Client: How can a small protein grip a site that mixes an exposed strand backbone, greasy side chains and acidic groups? The target is TusB, a sulfur transfer complex subunit from Gallibacterium.

Target sequence: MLYTFANRQYDIQWLQQIFQQLTAQDMVLLWQDGVLLPLKYPTLFNQLAQYLLLENDVAARGIAPVLSKIATNAKCIDLSQTVQITEDYYPQINL

Starting minibinder: MPSFSVLIIPPGFELTEEDEAVVARMAEQAARLFRPFESPELPVTFNFRSSDGRRRPVTIIVRRR

Modelled complex:
């Protein structure tokens, strides 16, 4: 399943519960204001083996340099790669 | 006991039996994942494939009873 996060803020205990239940069949994608979440909750996101950020939304917020320093296991993807990710991890759930 | 209600948006969207099972499982999981939130409602949107192959958003609102 593809878990997408678009908001800049969530309850941290709720995020922890979701992340604890992820399997190899799941993927986390951050887009819109969700790309700010690794800056807000770096320890939580560093526990993930990998998670994805939409590069357009990272660039629009000017956070790529900071993310490269603190966001372990993050991968920026473009729109074409995002389409492929939505096919590889089904269904897509938008949180 | 799961205590939740589900609203599907848009109305009239037909899910496959497999997708209905996914919605039911996720609504149940969302109800268990709700520790005390400040909001009594959690909107969750799925992008499912309809029978014509198009992707269509389906929103459920998980509300704690």
């Amino acid at each position: 399943m593809l878990y997408t996060f678009a908001n800049r803020q969530y309850d941290i205990q709720w995020l922890q519960q979701i992340f604890q239940q992820l399997t190899a069949q799941d993927m986390v994608l951050l887009w819109q204001d969700g790309v700010l979440l690794p800056l807000k909750y770096p320890t939580l996101f560093n526990q993930l083996a990998q998670y994805l950020l939409l590069e357009n939304d990272v660039a629009a917020r000017g956070i790529a340099p900071v993310l490269s320093k603190i966001a372990t296991n993050a991968k920026c993807i473009d729109l074409s790669q995002t389409v492929q990710i939505t096919e590889d991890y089904y269904p897509q759930i938008n949180l | 006991m799961p205590s939740f209600s589900v609203l599907i948006i848009p109305p009239g969207f037909e899910l496959t039996e497999e997708d209905e099972a996914v919605v039911a499982r996720m609504a149940e999981q969302a109800a268990r994942l709700f520790r005390p939130f400040e909001s009594p409602e959690l909107p969750v949107t799925f992008n499912f494939r309809s029978s014509d192959g198009r992707r269509r958003p389906v929103t459920i609102i998980v509300r704690r009873r």

Consultant: Every structure and binding effect here is computed from a model of the interface, not measured. The binder's second strand pairs with the target's, T45 and N47 making backbone hydrogen bonds to target N94 and Q92. Binder V44 and F46 cover target I93, while binder R49 and R55 form salt bridges with target E87. Each trial mutates the best binder so far, the template.

Client: Do F46G, N47I and R55W damage that interface? Besides those contacts, R55 touches target T86 and hydrogen-bonds to its backbone.

Consultant: No, predicted binding holds, and the template stays. I47 keeps the backbone bond and adds packing against target Q92, W55 trades polar bonds for packing on target T86 and Y90, and G46 makes little contact. Elsewhere V44 leaves target I93, but new contacts with target Y90, I93 and D11 may offset the losses.

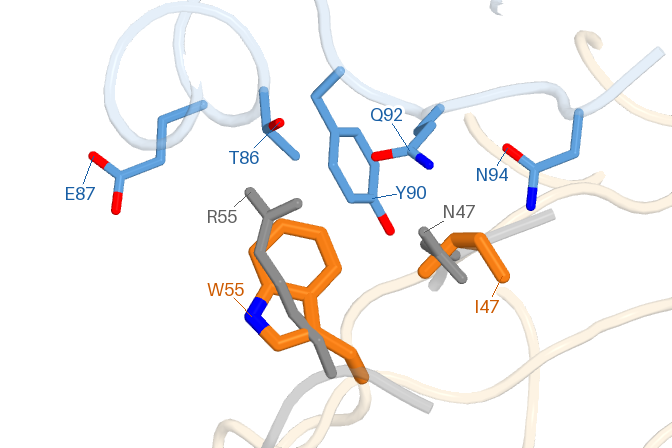
N47I and R55W, old side chains gray and new ones orange, with target T86, E87, Y90 and Q92 in blue. Dashes in these pictures mark polar contacts in a single prediction; a bond that most other predictions lack is treated as absent in the text.

Client: Does P36A, F46Y, F48G and R49Y outperform the template? P36 has no lasting contact, F46 covers target I93, F48 grazes target Y90 and P91, and R49 engages target E87 and Y90.

Consultant: No, it is predicted to underperform, with no dependable placement on the target. Losing the arginine's salt bridge may contribute.

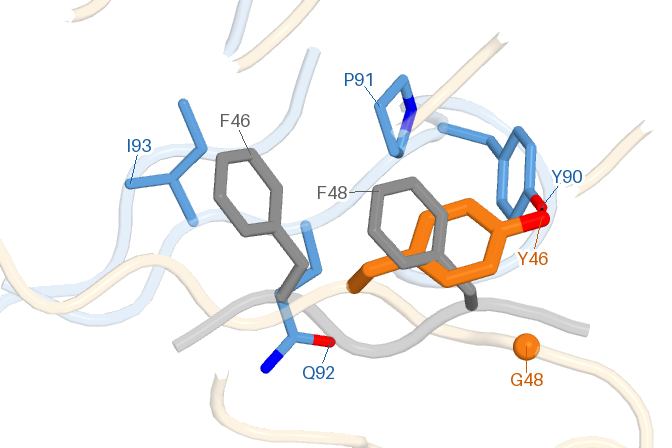
F46Y and F48G beside target Y90, P91 and I93.

Client: Does the L33I, F48W, R55H variant hold on more tightly? L33 brushes target W14 and I18, F48 skims target Y90, and R55 bonds to target T86 and E87.

Consultant: Seemingly not; its modelled grip loosens, and its position is uncertain. Replacing R55 is tolerated in the first trial, so its lost charge is an incomplete explanation.

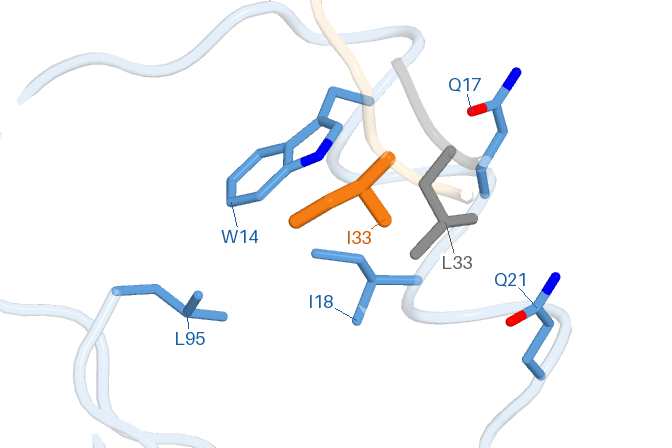
L33I overlaid on the template's pose, near target W14 and I18.

Client: What happens with P36L, V44A, N47D and P57S? V44 rests on target I93 and L95, N47 pairs with target Q92, and neither proline keeps a contact.

Consultant: Predicted binding weakens, and no clear pose emerges. Aspartate is a poor strand former and might unsettle the pairing.

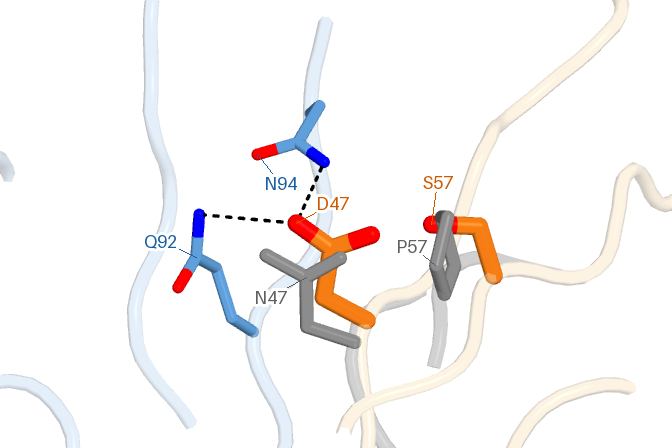
N47D and P57S with target Q92 and N94.

Client: Would R35P, N47E, F48I and R49H harm the interface? R35 has no regular partner, while the others lie along target Y90 to Q92.

Consultant: Yes, binding is expected to suffer, with the docking unresolved. Proline may distort the helix, and histidine lacks arginine's reach toward target E87.

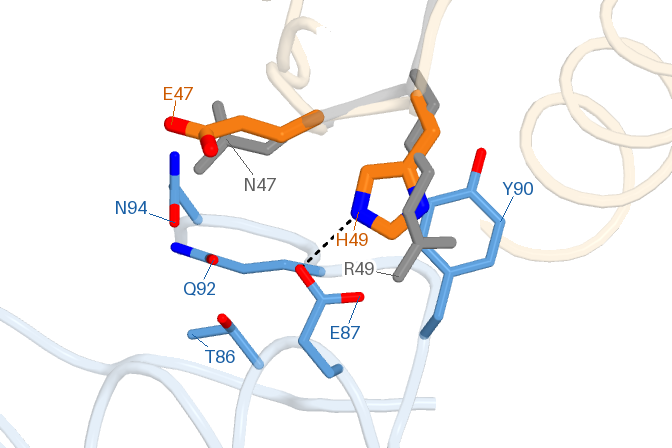
N47E and R49H with target E87, Y90 and Q92.

Client: Is it fair to say V22R, M26E, F34Y and F37Y beat the template? M26 grazes target M1, F37 leans on target W14, and the others lack stable contacts.

Consultant: No, the variant falls behind in the prediction and cannot be placed reliably. Charges at formerly hydrophobic helix positions could disturb the binder's own packing.

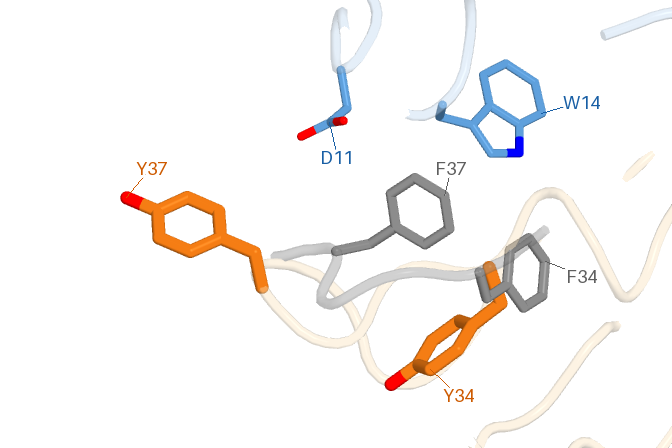
F37Y and F34Y overlaid on the template's pose, with target D11 and W14.

Client: Do F48I, R49I and R55K tighten the hold? F48 brushes target Y90, and both arginines pair with target E87.

Consultant: Apparently not; the computed hold is looser, without a settled pose. Isoleucine cannot form a salt bridge, and lysine may not reproduce arginine's hydrogen bonds.

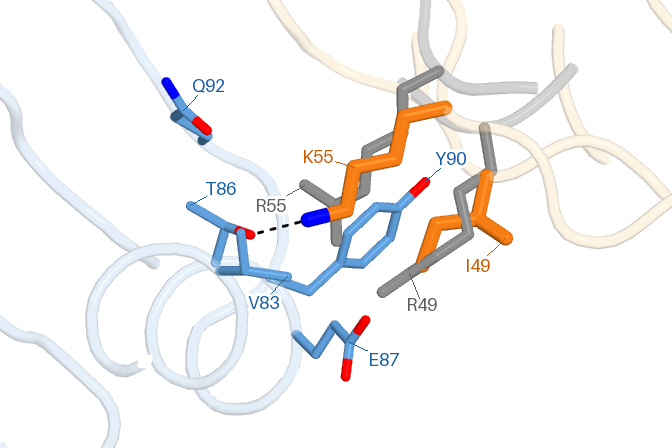
R55K and R49I near target T86, E87 and Y90.

Client: What if we go with R32K, L33Y, F48H and R55L? R32 has no steady partner, L33 and F48 only skim the target, and R55 bonds to target T86 and E87.

Consultant: Modelled binding gets weaker. The arrangement is uncertain, so crowding by the larger Y33 is only a possibility.

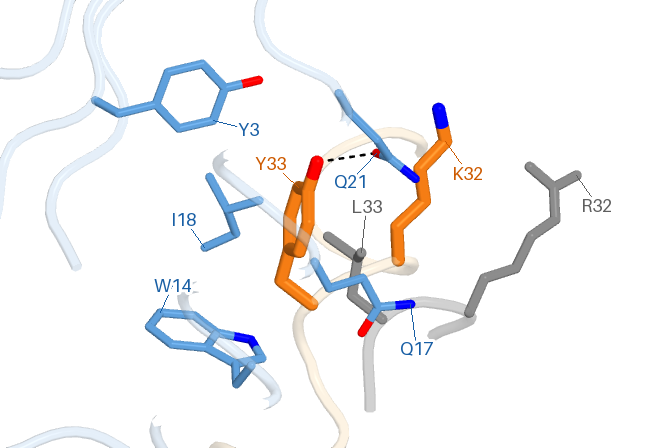
L33Y and R32K near target W14, I18 and Q21.

Client: Are D19I, R32S, L33I and T45Y damaging? D19 and R32 lack lasting contacts, L33 grazes target W14 and I18, and T45 pairs with target N94.

Consultant: Yes, predicted binding suffers, and no trustworthy pose appears. Isoleucine branches close to the backbone and may suit this helix less than leucine.

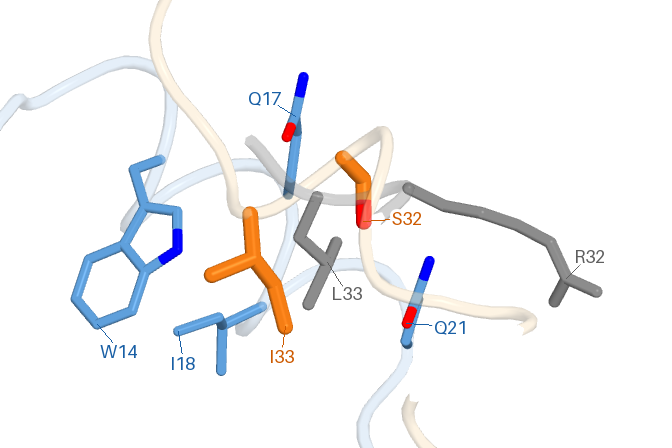
L33I and R32S overlaid on the template's pose, near target W14, I18 and Q21.

Client: Does the R25E, F46N, N47L variant surpass the template? R25 keeps no contact, F46 covers target I93, and N47 pairs with target Q92.

Consultant: No, it is predicted to do worse, with its placement in doubt. Polar asparagine may sit poorly against target I93, although glycine there is tolerated in the first trial.

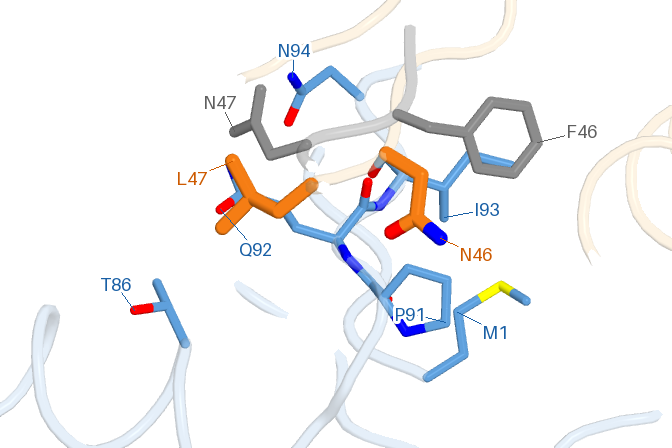
F46N and N47L overlaid on the template's pose, with target Q92 and I93.

Client: Do M26L, P36M, F37S and N47I give a firmer grip? M26 brushes target M1, P36 has no regular partner, F37 rests on target W14, and N47 pairs with target Q92.

Consultant: Seemingly yes; the predicted gain is large, and this becomes the template. The pose shifts: L26 meets target P91, M36 lies against target Q17 and Q21, and R32 hydrogen-bonds to target Y3 and Q21. S37 only grazes target W14. I47, a good strand former, again adds packing to its backbone bond with target Q92. Engaging helix and strand together probably helps, but no single mutation can take the credit.

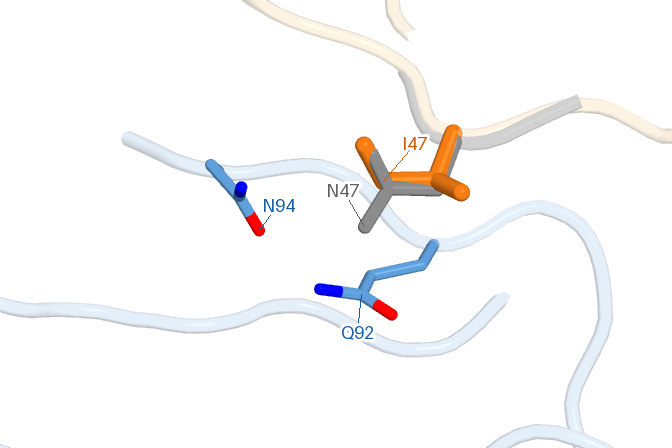
N47I beside target Q92 and N94.

Client: What comes of adding Q29V, E38P and V44A? In this template Q29 touches target M1, E38 has no stable contact, and V44 rests on target L95.

Consultant: Predicted binding improves, and all three carry forward into the template. V29 stays against target M1, P38 meets target D11, and A44 sits on target I93. S37 settles onto target W14, while R32 loses its bond to target Y3. Removing a negative charge near target D11 and stiffening the loop may both help. V44A also appears in an earlier losing set, so its own value is unclear.

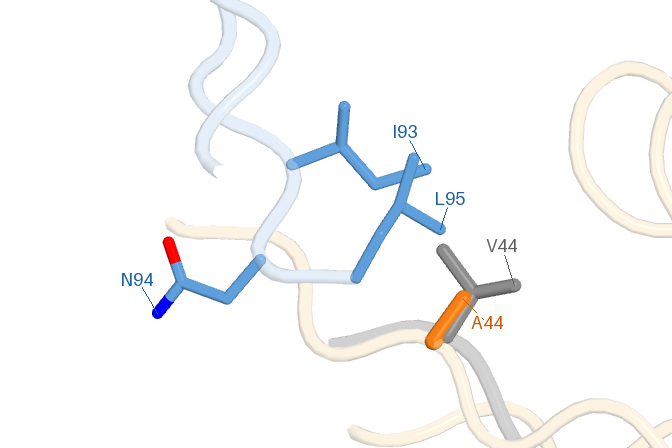
V44A beside target I93, N94 and L95.

Client: Do L26Y, I47L and R55Q hurt the interface? L26 contacts target P91, I47 target Q92, and R55 the backbone of target T86.

Consultant: Yes, computed binding suffers badly. Y26 keeps its packing and adds a hydrogen bond to target Y90, and L47 retains the strand contacts, but Q55 loses hold of the target. That loss, or leucine's weaker preference for strands, may outweigh the new bond.

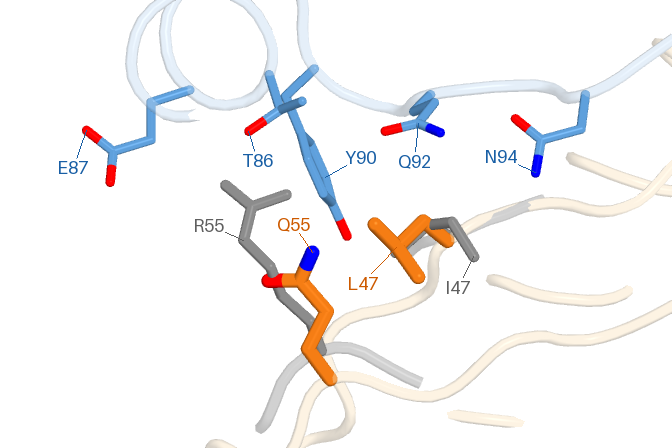
I47L and R55Q with target T86, Y90 and Q92.

Client: Does F4Y, F48W and T59I outperform the template? Only F48 has any consistent contact, a light one with target Y90.

Consultant: No, it underperforms in the prediction. W48 still just brushes target Y90 and the others gain nothing, so the contacts do not explain the decline.

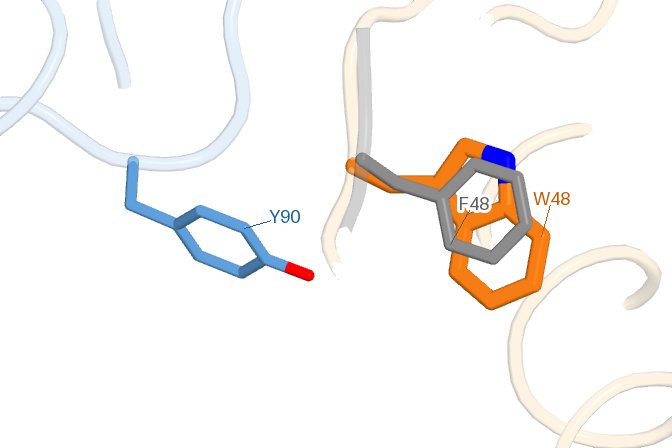
F48W beside target Y90.

Client: Is the hold tighter with V29Y, L33A, F46Y and R49L? The old residues touch target M1, I18, I93 and Y90 respectively, and L33 and R49 make backbone hydrogen bonds with target W14 and Y90.

Consultant: Seemingly not; the modelled grip is far looser, with no credible pose. Alanine may leave a gap at target I18, and the tyrosines may crowd their neighbours.

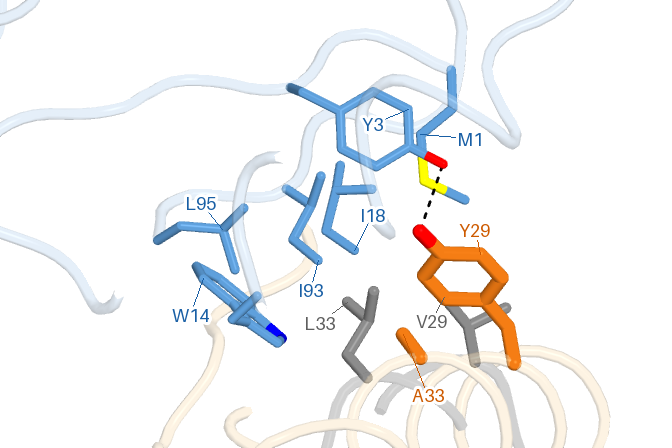
L33A and V29Y near target M1, W14 and I18.

Client: What happens to binding with I8V, E28R and F48W? F48 skims target Y90, and the others have no lasting target contact.

Consultant: It is predicted to weaken. Contacts are essentially unchanged and offer no explanation.

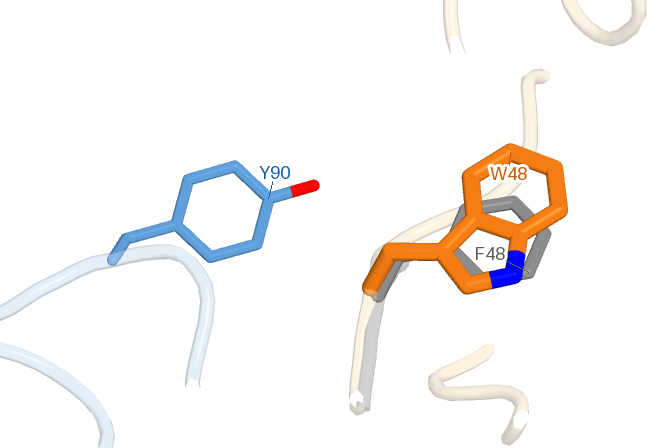
F48W next to target Y90.

Client: Would F4Y, F46G and F48W impair the interface? F4 keeps no contact, F46 covers target I93, and F48 grazes target Y90.

Consultant: Yes, predicted binding drops sharply. G46 leaves target I93, P38 leaves target D11, and W48 remains marginal, although V22 gains packing on target P91 and R55 a hydrogen bond to target T86. The ring of F46 may matter more in this pose than in the starting one, but its effect is not isolated.

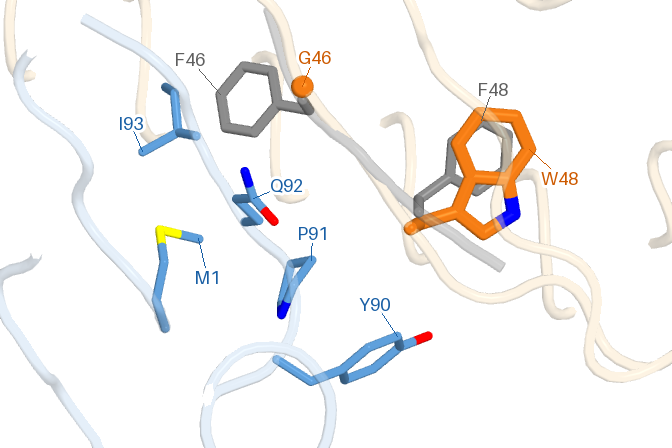
F46G and F48W with target Y90, P91, Q92 and I93.

Client: Can we say E28R, F48W and R56H improve on the template? F48 brushes target Y90, while E28 and R56 lack steady partners.

Consultant: No, the variant is predicted to be far worse, though its contacts show no reason. Every set containing F48W loses ground, so the larger ring might disturb the binder's own packing.

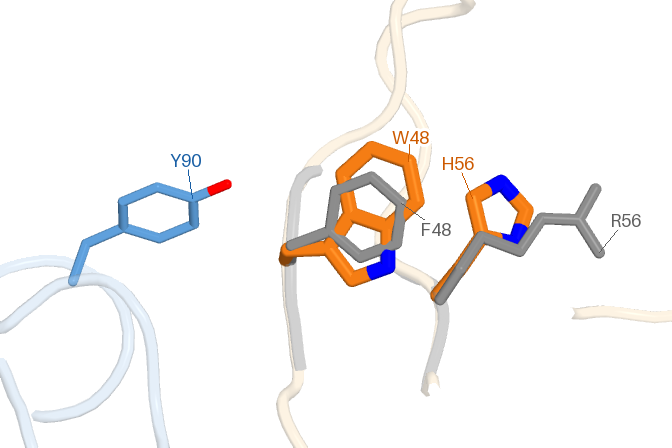
F48W and R56H with target Y90.

Client: Which design is best overall?

Consultant: The one carrying M26L, Q29V, P36M, F37S, E38P, V44A and N47I. Its interface is confidently modelled, and its predicted binding is far better than the starting design's.

Final sequence: MPSFSVLIIPPGFELTEEDEAVVARLAEVAARLFRMSPSPELPATFIFRSSDGRRRPVTIIVRRR

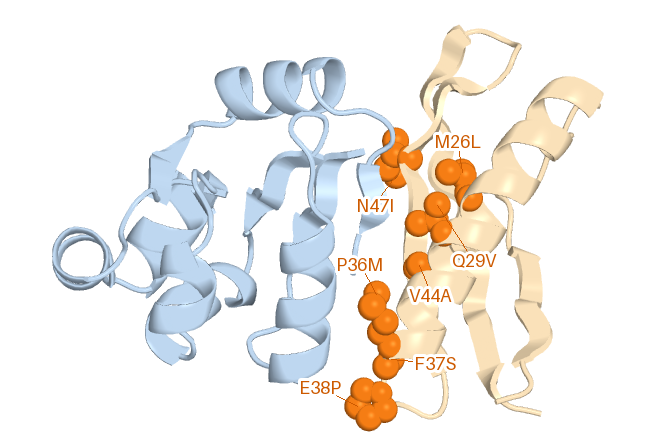
The final complex, target pale blue and binder pale orange, with side chains that differ from the start as orange spheres.

Client: So what does this target want from a binder?

Consultant: The predictions favor a paired strand supported by a closely packed helix. On the strand, binder T45 and I47 make backbone bonds to target N94 and Q92, with the branched isoleucine adding packing, while small A44 and aromatic F46 cover target I93. Arginines at binder positions 49 and 55 engage target Y90 and the T86 backbone; their initial salt bridges are absent from the final interface.

On the helix, the predictions favor nonaromatic hydrophobic side chains: L26, V29, L33 and M36 against target P91, M1, I18 and Q17 respectively. Beyond it, binder S37 and L42 meet target W14, and uncharged P38 meets target D11.

They argue against replacing binder L33, F48 or R49, putting an acid or leucine at position 47, or stripping F46 from the final pose. These mutations always come in groups, so each preference remains an inference.